Engineer: The target is 4-hydroxybenzoyl-CoA thioesterase from Flexistipes: MKYRFKEEIKVRFADLDAYGHVNNATFFTYLETARTNTFLSTFNNLMEKGILLIVVKTECSYLKPITLIDRVFVEFGITSKGKTSFVIDYEINNGKSVTFATASTTMVCLDKNSGKTVKVPGELEEYLFD

The starting antibody Fv, numbered sequentially along each chain, is: VH: QVQLVQSGAEVKKPGASVKLSCKASGFTLNNYDISWVRQAPGQGLEWMGEIIPEFDLTNYAQKFQGRVTITADTSTSTAYMELSSLRSEDTAVYYCAREDESVKVSSGGRSYYYFDSWGQGTLVTVSS VL: DIQMTQSPSSLSASVGDKVTITCHASQGIGNDLAWYQQKPGKAPKPLIYAASILQSGVPSRFSGGGSGADYTLTISSLQPEDFATYYCQQNEDQPLTFGQGTKVEIK

Computed backbone of the complex, before any changes:
């Protein structure tokens, strides 16, 4: 596995465009679903401490279309950090040799009350891979 | 060599604005946080605010909120600080400074931050 | 806001003296502390980061110590070029704050 975490995504009929392919914008929903499912308790603990994580940039490179019958997995990990930001890299694949897309999300840590940026909390640093 | 070269001295009247520049060389401006720090004559150092150029995010000290605007132009590798509604107590030397992360040896080690490079300073004098 | 209080505000010393400057933070700052040297008419120069790590090119007579809320800068044997004002600075929380400075003067 290229990245530390892996989540299966269920493709829904409503995800498809007129050509029977998952709409490109829906790929971003798959990224969000995967990271949220994996990090839910960490994100909730941080929110209780008044720390919000916001997306400031997401990009996706579309390599092959996804259809209703495809099995879809999102492999991802926190691959780098700055002072107040961190990057999640993703590969969307079929669990075998087919890669549907690669993606990247940059998130910034904020104090909920002041709206100012804060350092990446230690709870997230434990997930960082080389 | 990492360098920050600031614009020249300014003389202003109360109520005016000033916009200072800070040209970066030897590094990619977009990869570092830039702060502005001032020093009134005979006084200590006072942090005014910062820009995170990668995300175009700014943080200002509460004292300057509403009067200070910090921007960056990555195409010219230049950061700017504009201070409005100038008063005599704004007479100071204004520095831009690059913030860098201290390197940790082990995975999961704590990161520490400091101003590793400073501009030469720009004197702004506010007098009637 | 985290207040940084340096002690002493000034001191007079001779070449060869050991000099210790203290910096007290109003709360713990987790060793996220830097020291700067400033000479008249010049920009501050980084000496120490992470409370105790010397910046590249800084002489070994400079050392930093402490933890929590209390930190020190030590010059083991003062040299003529060390007469300057020294500032501590915390980077734990915004706004970033400096100590008021310690002026080291020749006796």
């Amino acid at each position: 596995m290229k990245y530390r975490f892996k989540e299966e995504i269920k493709v829904r009929f409503a995800d498809l465009d007129a050509y029977g392919h998952v709409n490109n914008a829906t790929f971003f929903t798959y990224l969000e679903t995967a990271r949220t499912n994996t990090f839910l308790s960490t994100f909730n603990n941080l929110m209780e401490k008044g720390i919000l994580l916001i997306v400031v940039k997401t990009e996706c490179s579309y390599l092959k279309p996804i259809t209703l019958i495809d099995r879809v997995f999102v492999e991802f990990g926190i691959t780098s950090k700055g002072k107040t930001s961190f990057v999640i890299d993703y590969e969307i694949n079929n669990g075998k040799s087919v890669t549907f897309a690669t993606a990247s999300t940059t998130m910034v840590c904020l104090d909920k009350n002041s709206g100012k940026t804060v350092k990446v909390p230690g709870e997230l640093e434990e997930y960082l891979f080389d | 060599q990492v360098q920050l070269v600031q614009s020249g001295a300014e003389v202003k009247k109360p109520g005016a604005s000033v916009k200072l520049s800070c040209k970066a060389s030897g590094f990619t401006l977009n990869n570092y946080d830039i702060s502005w720090v001032r020093q009134a004559p005979g006084q200590g150092l006072e942090w005014m605010g910062e820009i995170i150029p990668e995300f175009d995010l700014t943080n200002y000290a509460q004292k300057f909120q509403g009067r200070v605007t910090i921007t960056a132009d990555t195409s010219t590798s230049t950061a700017y600080m504009e201070l409005s509604s100038l008063r005599s107590e704004d007479t100071a030397v204004y520095y831009c400074a690059r913030e860098d992360e201290s390197v940790k040896v082990s995975s999961g080690g704590r990161s520490y931050y400091y101003f590793d490079s400073w501009g030469q300073g720009t004197l702004v004098t506010v007098s009637s | 806001d985290i207040q940084m209080t340096q002690s002493p505000s000034s001191l007079s010393a001779s070449v060869g003296d050991k000099v210790t400057i203290t910096c007290h933070a109003s709360q713990g700052i987790g060793n996220d502390l830097a020291w700067y040297q400033q000479k008249p008419g010049k920009a501050p120069k980084p000496l120490i980061y992470a409370a105790s790590i010397l910046q590249s090119g800084v002489p070994s007579r400079f050392s930093g110590g402490g933890s929590g809320a209390d930190y020190t800068l030590t010059i083991s044997s003062l040299q003529p070029e060390d007469f300057a004002t020294y500032y501590c600075q915390q980077n734990e929380d915004q706004p970033l704050t400096f100590g008021q400075g310690t002026k080291v003067e020749i006796k």

Analyst: Every structure and outcome here is a prediction from a structural model, plausible but never measured.

Engineer: Where does the heavy-chain D33N+Y113S mutant land relative to the starting design?

Analyst: Below it, by prediction. Heavy-chain Y113, in CDR-H3, hydrogen-bonds to target K81 and lies against K83 and K119, while D33 in CDR-H1 only grazes K83. The mutant has no reliable placement on the target. Serine probably cannot replace a ring resting on lysine side chains, though either edit could be responsible.

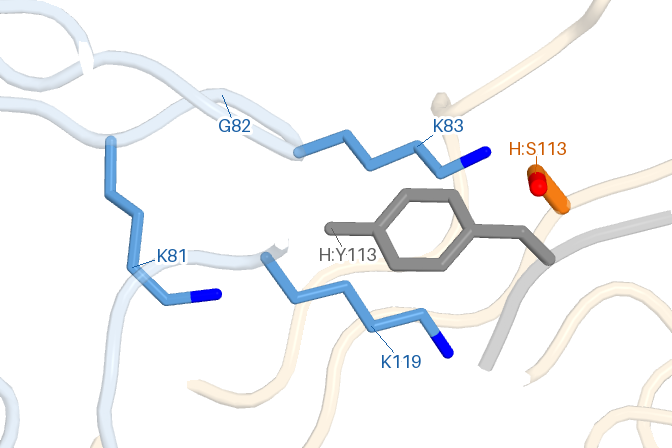
Heavy-chain Y113S near target K81, G82, K83 and K119, with the old side chain gray, the new one orange and target residues blue. Dashes in these pictures mark polar contacts in a single prediction; some don't hold up in repeat predictions, and the text doesn't count them.

Engineer: If the parent sequence acquires heavy-chain D33N+Y113P, which direction would binding move?

Analyst: Downward, the model suggests, again without a trustworthy pose. Proline lacks tyrosine's hydroxyl and reach, and it constrains the loop backbone. Both mutants also remove the negative charge of D33 near target K83, so the causes remain entangled.

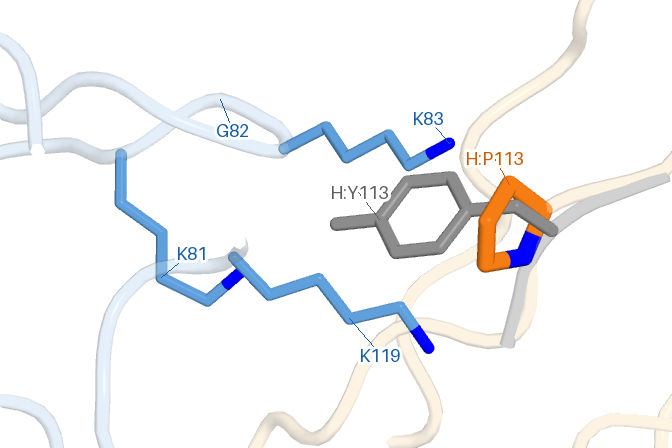
Heavy-chain Y113P, overlaid on the earlier design's pose, near target K81, G82, K83 and K119.

Engineer: Does heavy-chain N59G+light-chain D32S hurt binding?

Analyst: Yes, it is predicted to. Heavy-chain N59, in CDR-H2, hydrogen-bonds to the backbone and side chain of target T117. Light-chain D32, in CDR-L1, forms a salt bridge with K119. Glycine has no side chain and serine no charge, which may explain why the mutant's position is uncertain.

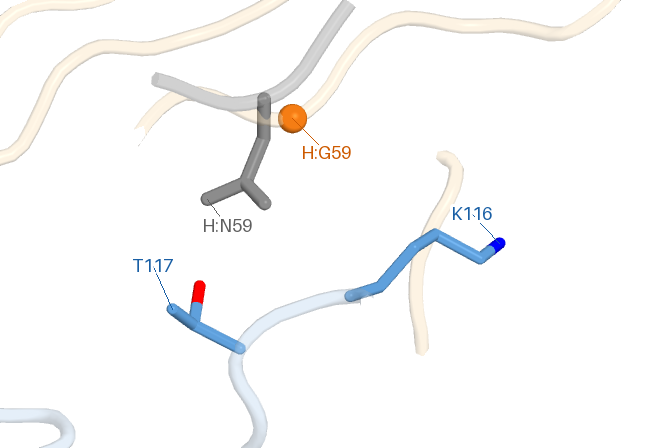
Heavy-chain N59G near target K116 and T117.

Engineer: Is the heavy-chain F55I+S102R mutant worth synthesizing for tighter binding?

Analyst: Yes, it is predicted to bind better. In CDR-H2, F55 rested on target V56, S85, T106 and V108, and the smaller isoleucine keeps V56 and T106. In CDR-H3, S102 had no lasting contact, whereas the long arginine lies against S80 and hydrogen-bonds to S85.

The pose shifts. Heavy-chain I52 leaves target T117 and N59 loses its bond to that residue's backbone, but heavy-chain V103 and V105 now pair backbone to backbone with target K81 and T79. That strand-like pairing may drive the gain. Both edits enter the parent sequence.

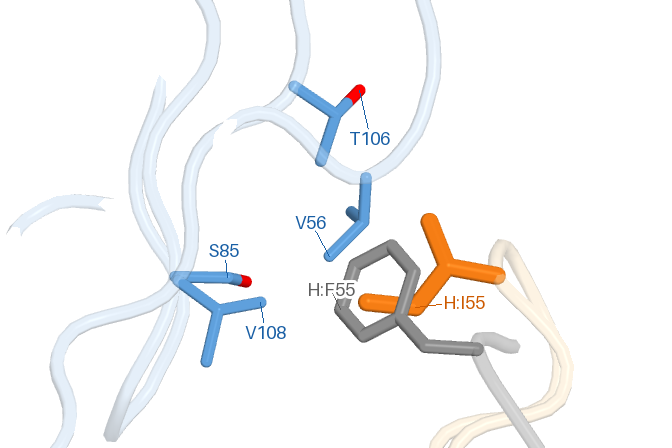
Heavy-chain F55I near target V56, S85, T106 and V108.

Engineer: What is the net effect of heavy-chain V105H+Y113Q?

Analyst: A large predicted loss, with no dependable pose. Besides its backbone bond, heavy-chain V105 nestles against target T79, S80 and L128. Valine favors strand geometry, and the bulkier, more polar histidine may fit poorly. Glutamine also removes the Y113 ring from K83 and K119, so the blame cannot be divided.

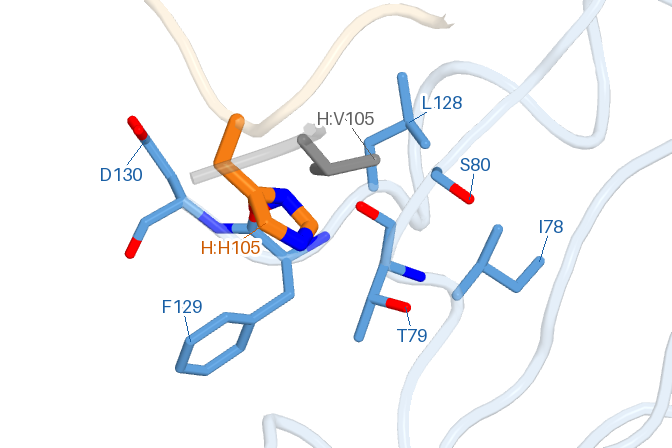
Heavy-chain V105H near target I78, T79, S80, L128 and F129.

Engineer: If heavy-chain L57W were adopted, would it be worth keeping?

Analyst: Yes, predicted binding improves. In CDR-H2, leucine touched target V108, while tryptophan spreads across V56, L110 and T117. The broad indole probably covers more of this largely hydrophobic surface. The gain belongs to this edit alone, and it is carried forward.

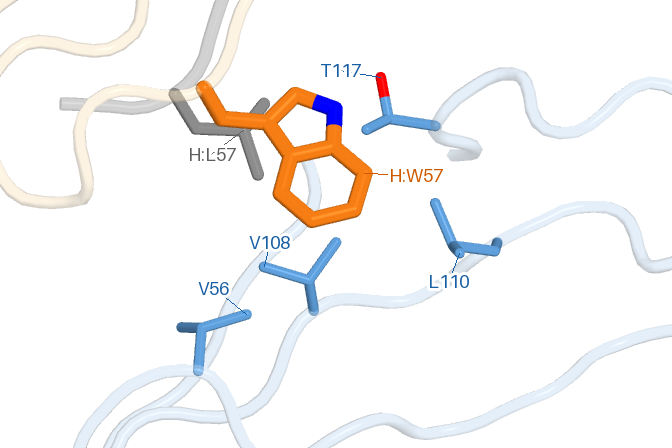
Heavy-chain L57W near target V56, V108, L110 and T117.

Engineer: Where does the heavy-chain Y113I mutant land relative to the parent sequence?

Analyst: Far below it in the predictions. The tyrosine now leans on target K83 and hydrogen-bonds to its backbone. With isoleucine, the model cannot place the antibody with confidence. This lone edit suggests that hydrophobicity is not enough, and that the flat ring, the hydroxyl or both matter.

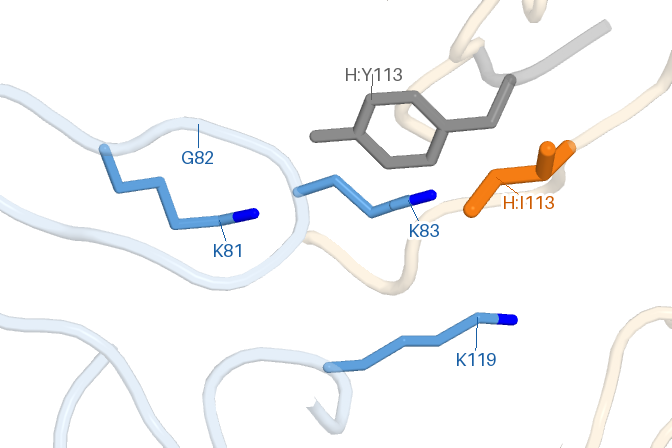
Heavy-chain Y113I near target K81, G82, K83 and K119.

Engineer: Which way would binding move with heavy-chain G108S+Y113N?

Analyst: Most likely downward, as modelled. Asparagine still touches target K83 but loses the bond to its backbone, perhaps because it is too short. At heavy-chain 108 in CDR-H3, glycine brushed target F129, and serine finds no steady partner.

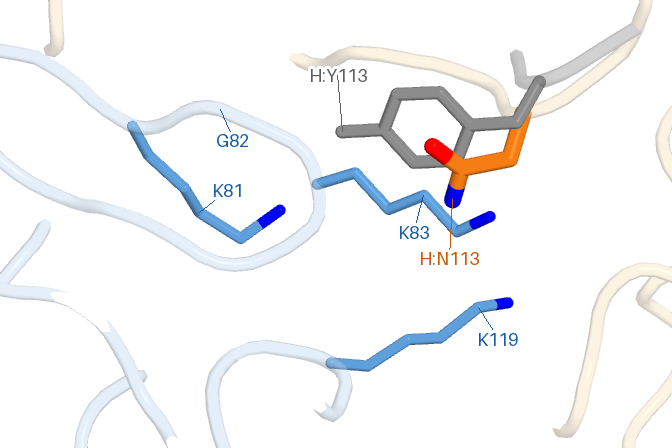
Heavy-chain Y113N near target K81, G82, K83 and K119.

Engineer: Does heavy-chain E101R+light-chain D32E hurt binding?

Analyst: Yes, severely by prediction, and no convincing pose emerges. Heavy-chain E101 in CDR-H3 only skims target K81, but arginine would bring positive charge toward a lysine-rich loop. Light-chain D32E keeps its charge, yet the extra length could upset the salt bridge with target K119. Either might be at fault.

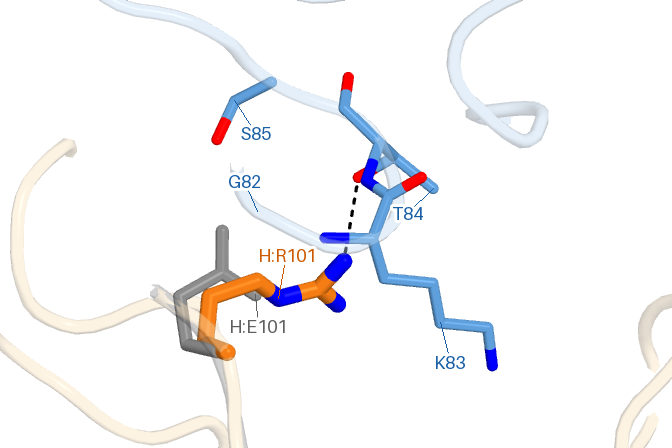
Heavy-chain E101R near target G82, K83, T84 and S85.

Engineer: Is the heavy-chain G109F+Y113F mutant worth making?

Analyst: No, it is expected to bind worse. Heavy-chain F113 lies against target K83 and K119 but has no hydroxyl to bond with the K83 backbone. Position 109 in CDR-H3 goes from no steady contact to a faint touch on target E125.

The pose moves, and heavy-chain E101 gains a salt bridge with target K81. However, the backbone pairing with T79 and K81 disappears, along with heavy-chain R102's bond to S85. The missing hydroxyl or the loss of a flexible glycine could lie behind this.

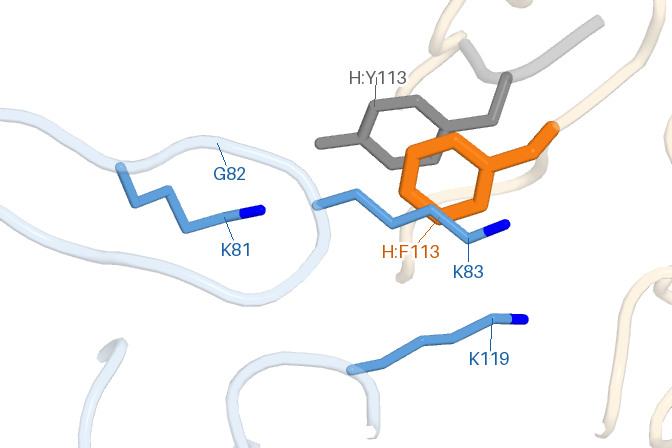
Heavy-chain Y113F near target K81, G82, K83 and K119.

Engineer: What is the net effect of heavy-chain N59V+light-chain D32G?

Analyst: A computed net loss. Valine still sits against target T117 but cannot make asparagine's hydrogen bond, and glycine gives up the K119 salt bridge. Light-chain N91 also loses its bond to target K83. Heavy-chain E50 gains a salt bridge there, and heavy-chain I55 and W57 reach target K57 and I54, but apparently these do not compensate.

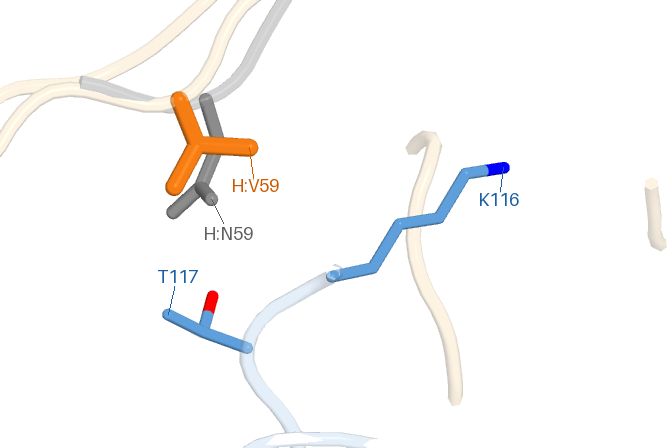
Heavy-chain N59V near target K116 and T117.

Engineer: Would heavy-chain G108W+Y113Q be worth keeping?

Analyst: No, predicted binding declines sharply. Tryptophan adds packing against target K81 and F129, but glutamine holds none of tyrosine's contacts with K83. Again heavy-chain E50 engages that lysine while light-chain N91 lets go. Added bulk elsewhere does not seem to replace Y113, and the tryptophan may carry its own cost.

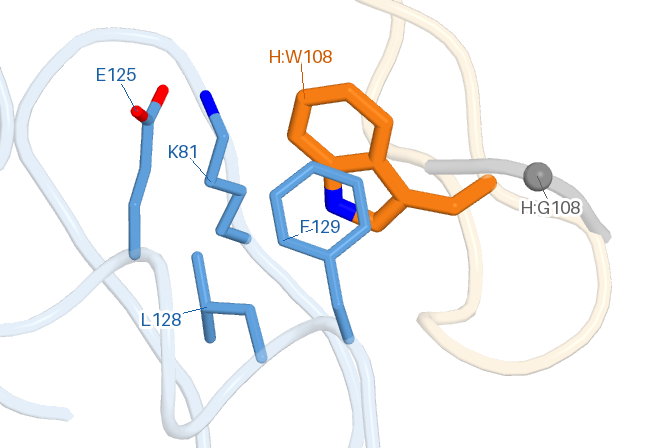
Heavy-chain G108W near target K81, E125, L128 and F129.

Engineer: Where does heavy-chain V103A+light-chain N91Y land?

Analyst: Far below the parent sequence, with no clear predicted pose. Light-chain N91, in CDR-L3, hydrogen-bonds to target K83 and, through its own backbone, to K119. Tyrosine may crowd that spot. Alanine could in principle keep heavy-chain V103's backbone bond to target K81, but it is less inclined to form a strand.

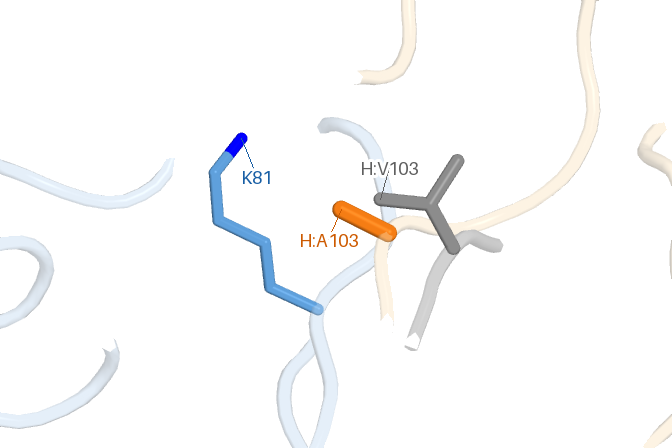
Heavy-chain V103A near target K81.

Engineer: If the parent sequence acquires heavy-chain R102S+R110K, which way does binding go?

Analyst: Downward, according to the model. Serine loses arginine's packing on target S80 and K81 and its bond to S85. Heavy-chain R110 in CDR-H3 had no stable contact, and lysine just grazes target E125. The pose shifts, heavy-chain E101 bridges to target K81, and the backbone pairing is lost. That pairing arrived alongside R102, so the arginine plausibly supports it, though neither mutant changes it alone.

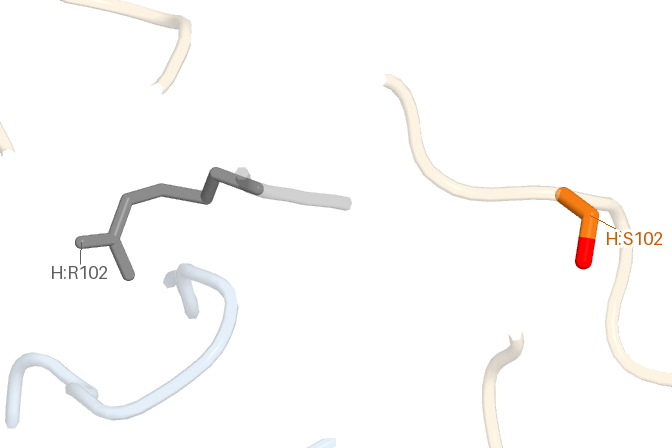
Heavy-chain R102S, with the old binder overlaid on the new pose and no target residue close enough to draw.

Engineer: Does heavy-chain P53V+E101G hurt binding?

Analyst: No, it is predicted to help. Heavy-chain 53 in CDR-H2 has no steady target contact before or after, and glycine drops E101's marginal touch on target K81. Meanwhile heavy-chain I55 and W57 gain packing on target V108. The loops may settle differently, but the contacts do not show which edit helps. Both join the parent sequence.

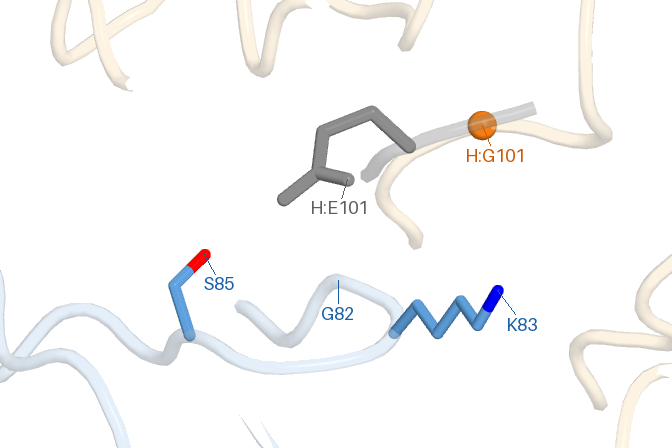
Heavy-chain E101G near target G82, K83 and S85.

Engineer: Is the heavy-chain D100I mutant worth synthesizing?

Analyst: Yes, tighter binding is expected. Neither residue at this CDR-H3 position holds a target contact, so the effect looks indirect. Heavy-chain R102 gains a hydrogen bond to target S80 and packing on V87 while leaving G82. Heavy-chain I55 loses target V108, and V105 loses I78. Isoleucine may reshape the loop, but these trades do not clearly explain the gain. The edit is retained.

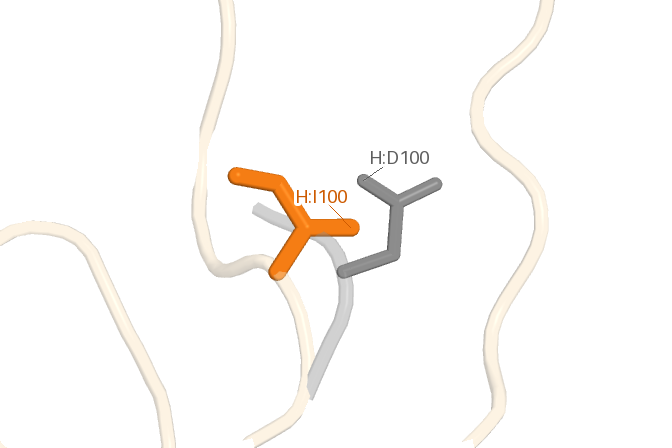
Heavy-chain D100I, with no target residue close enough to draw.

Engineer: What is the net effect of heavy-chain N59Y?

Analyst: A net loss in predicted binding. Asparagine hydrogen-bonds to target T117 and sits against it, whereas tyrosine rests on K116 instead. Light-chain Q94 also loses its bond to the T117 backbone. This single edit suggests that the site suits a compact polar side chain.

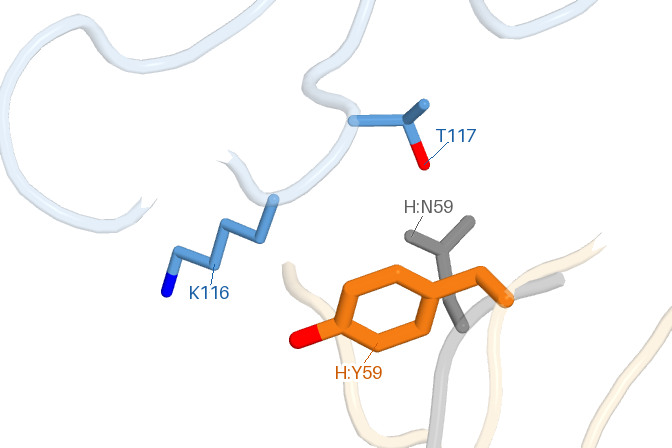
Heavy-chain N59Y near target K116 and T117.

Engineer: Which design comes out best overall?

Analyst: The one carrying heavy-chain P53V+F55I+L57W+D100I+E101G+S102R. It is predicted to bind far better than the starting design, and its interface is modelled with confidence.

Its sequence is: VH: QVQLVQSGAEVKKPGASVKLSCKASGFTLNNYDISWVRQAPGQGLEWMGEIIVEIDWTNYAQKFQGRVTITADTSTSTAYMELSSLRSEDTAVYYCAREIGRVKVSSGGRSYYYFDSWGQGTLVTVSS VL: DIQMTQSPSSLSASVGDKVTITCHASQGIGNDLAWYQQKPGKAPKPLIYAASILQSGVPSRFSGGGSGADYTLTISSLQPEDFATYYCQQNEDQPLTFGQGTKVEIK

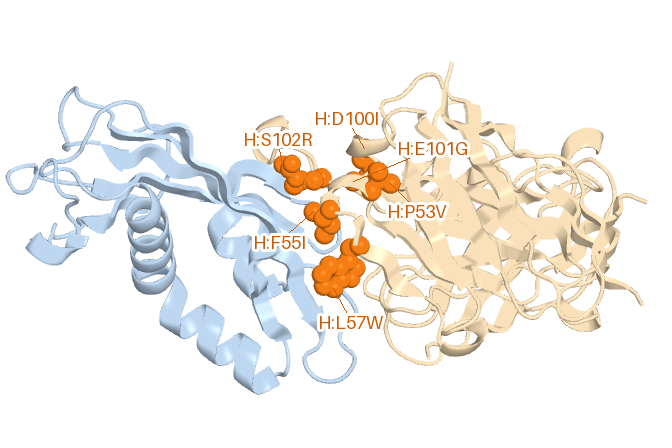
The whole final complex, with the target pale blue, the binder pale orange and side chains that differ from the start as orange spheres.

Engineer: What does this target want from a binder?

Analyst: The predictions favor hydrophobic cover from CDR-H2, with heavy-chain I55 on target V56 and the large aromatic W57 over I54, L110 and T117. They also favor a CDR-H3 that pairs with the target backbone at K81 and T79 through heavy-chain V103 and V105, with the long, polar R102 reaching S80 and V87. Non-contacting positions matter too, as heavy-chain I100 shows.

The target's charged residues are best met by complementary partners. K83 takes salt bridges from heavy-chain E50 and E99 and a hydrogen bond from light-chain N91. K119 pairs with light-chain D32, and E125 with heavy-chain R110. Target T117 suits amides, namely heavy-chain N59 and light-chain Q94. Heavy-chain Y113 supplies a ring and a hydroxyl at target G82 and K83.

The predictions argue against replacing heavy-chain Y113 or N59, since every mutant that does so fares worse. They also disfavor disturbing the backbone pairing or altering light-chain D32 or N91, although that evidence comes only from combined edits.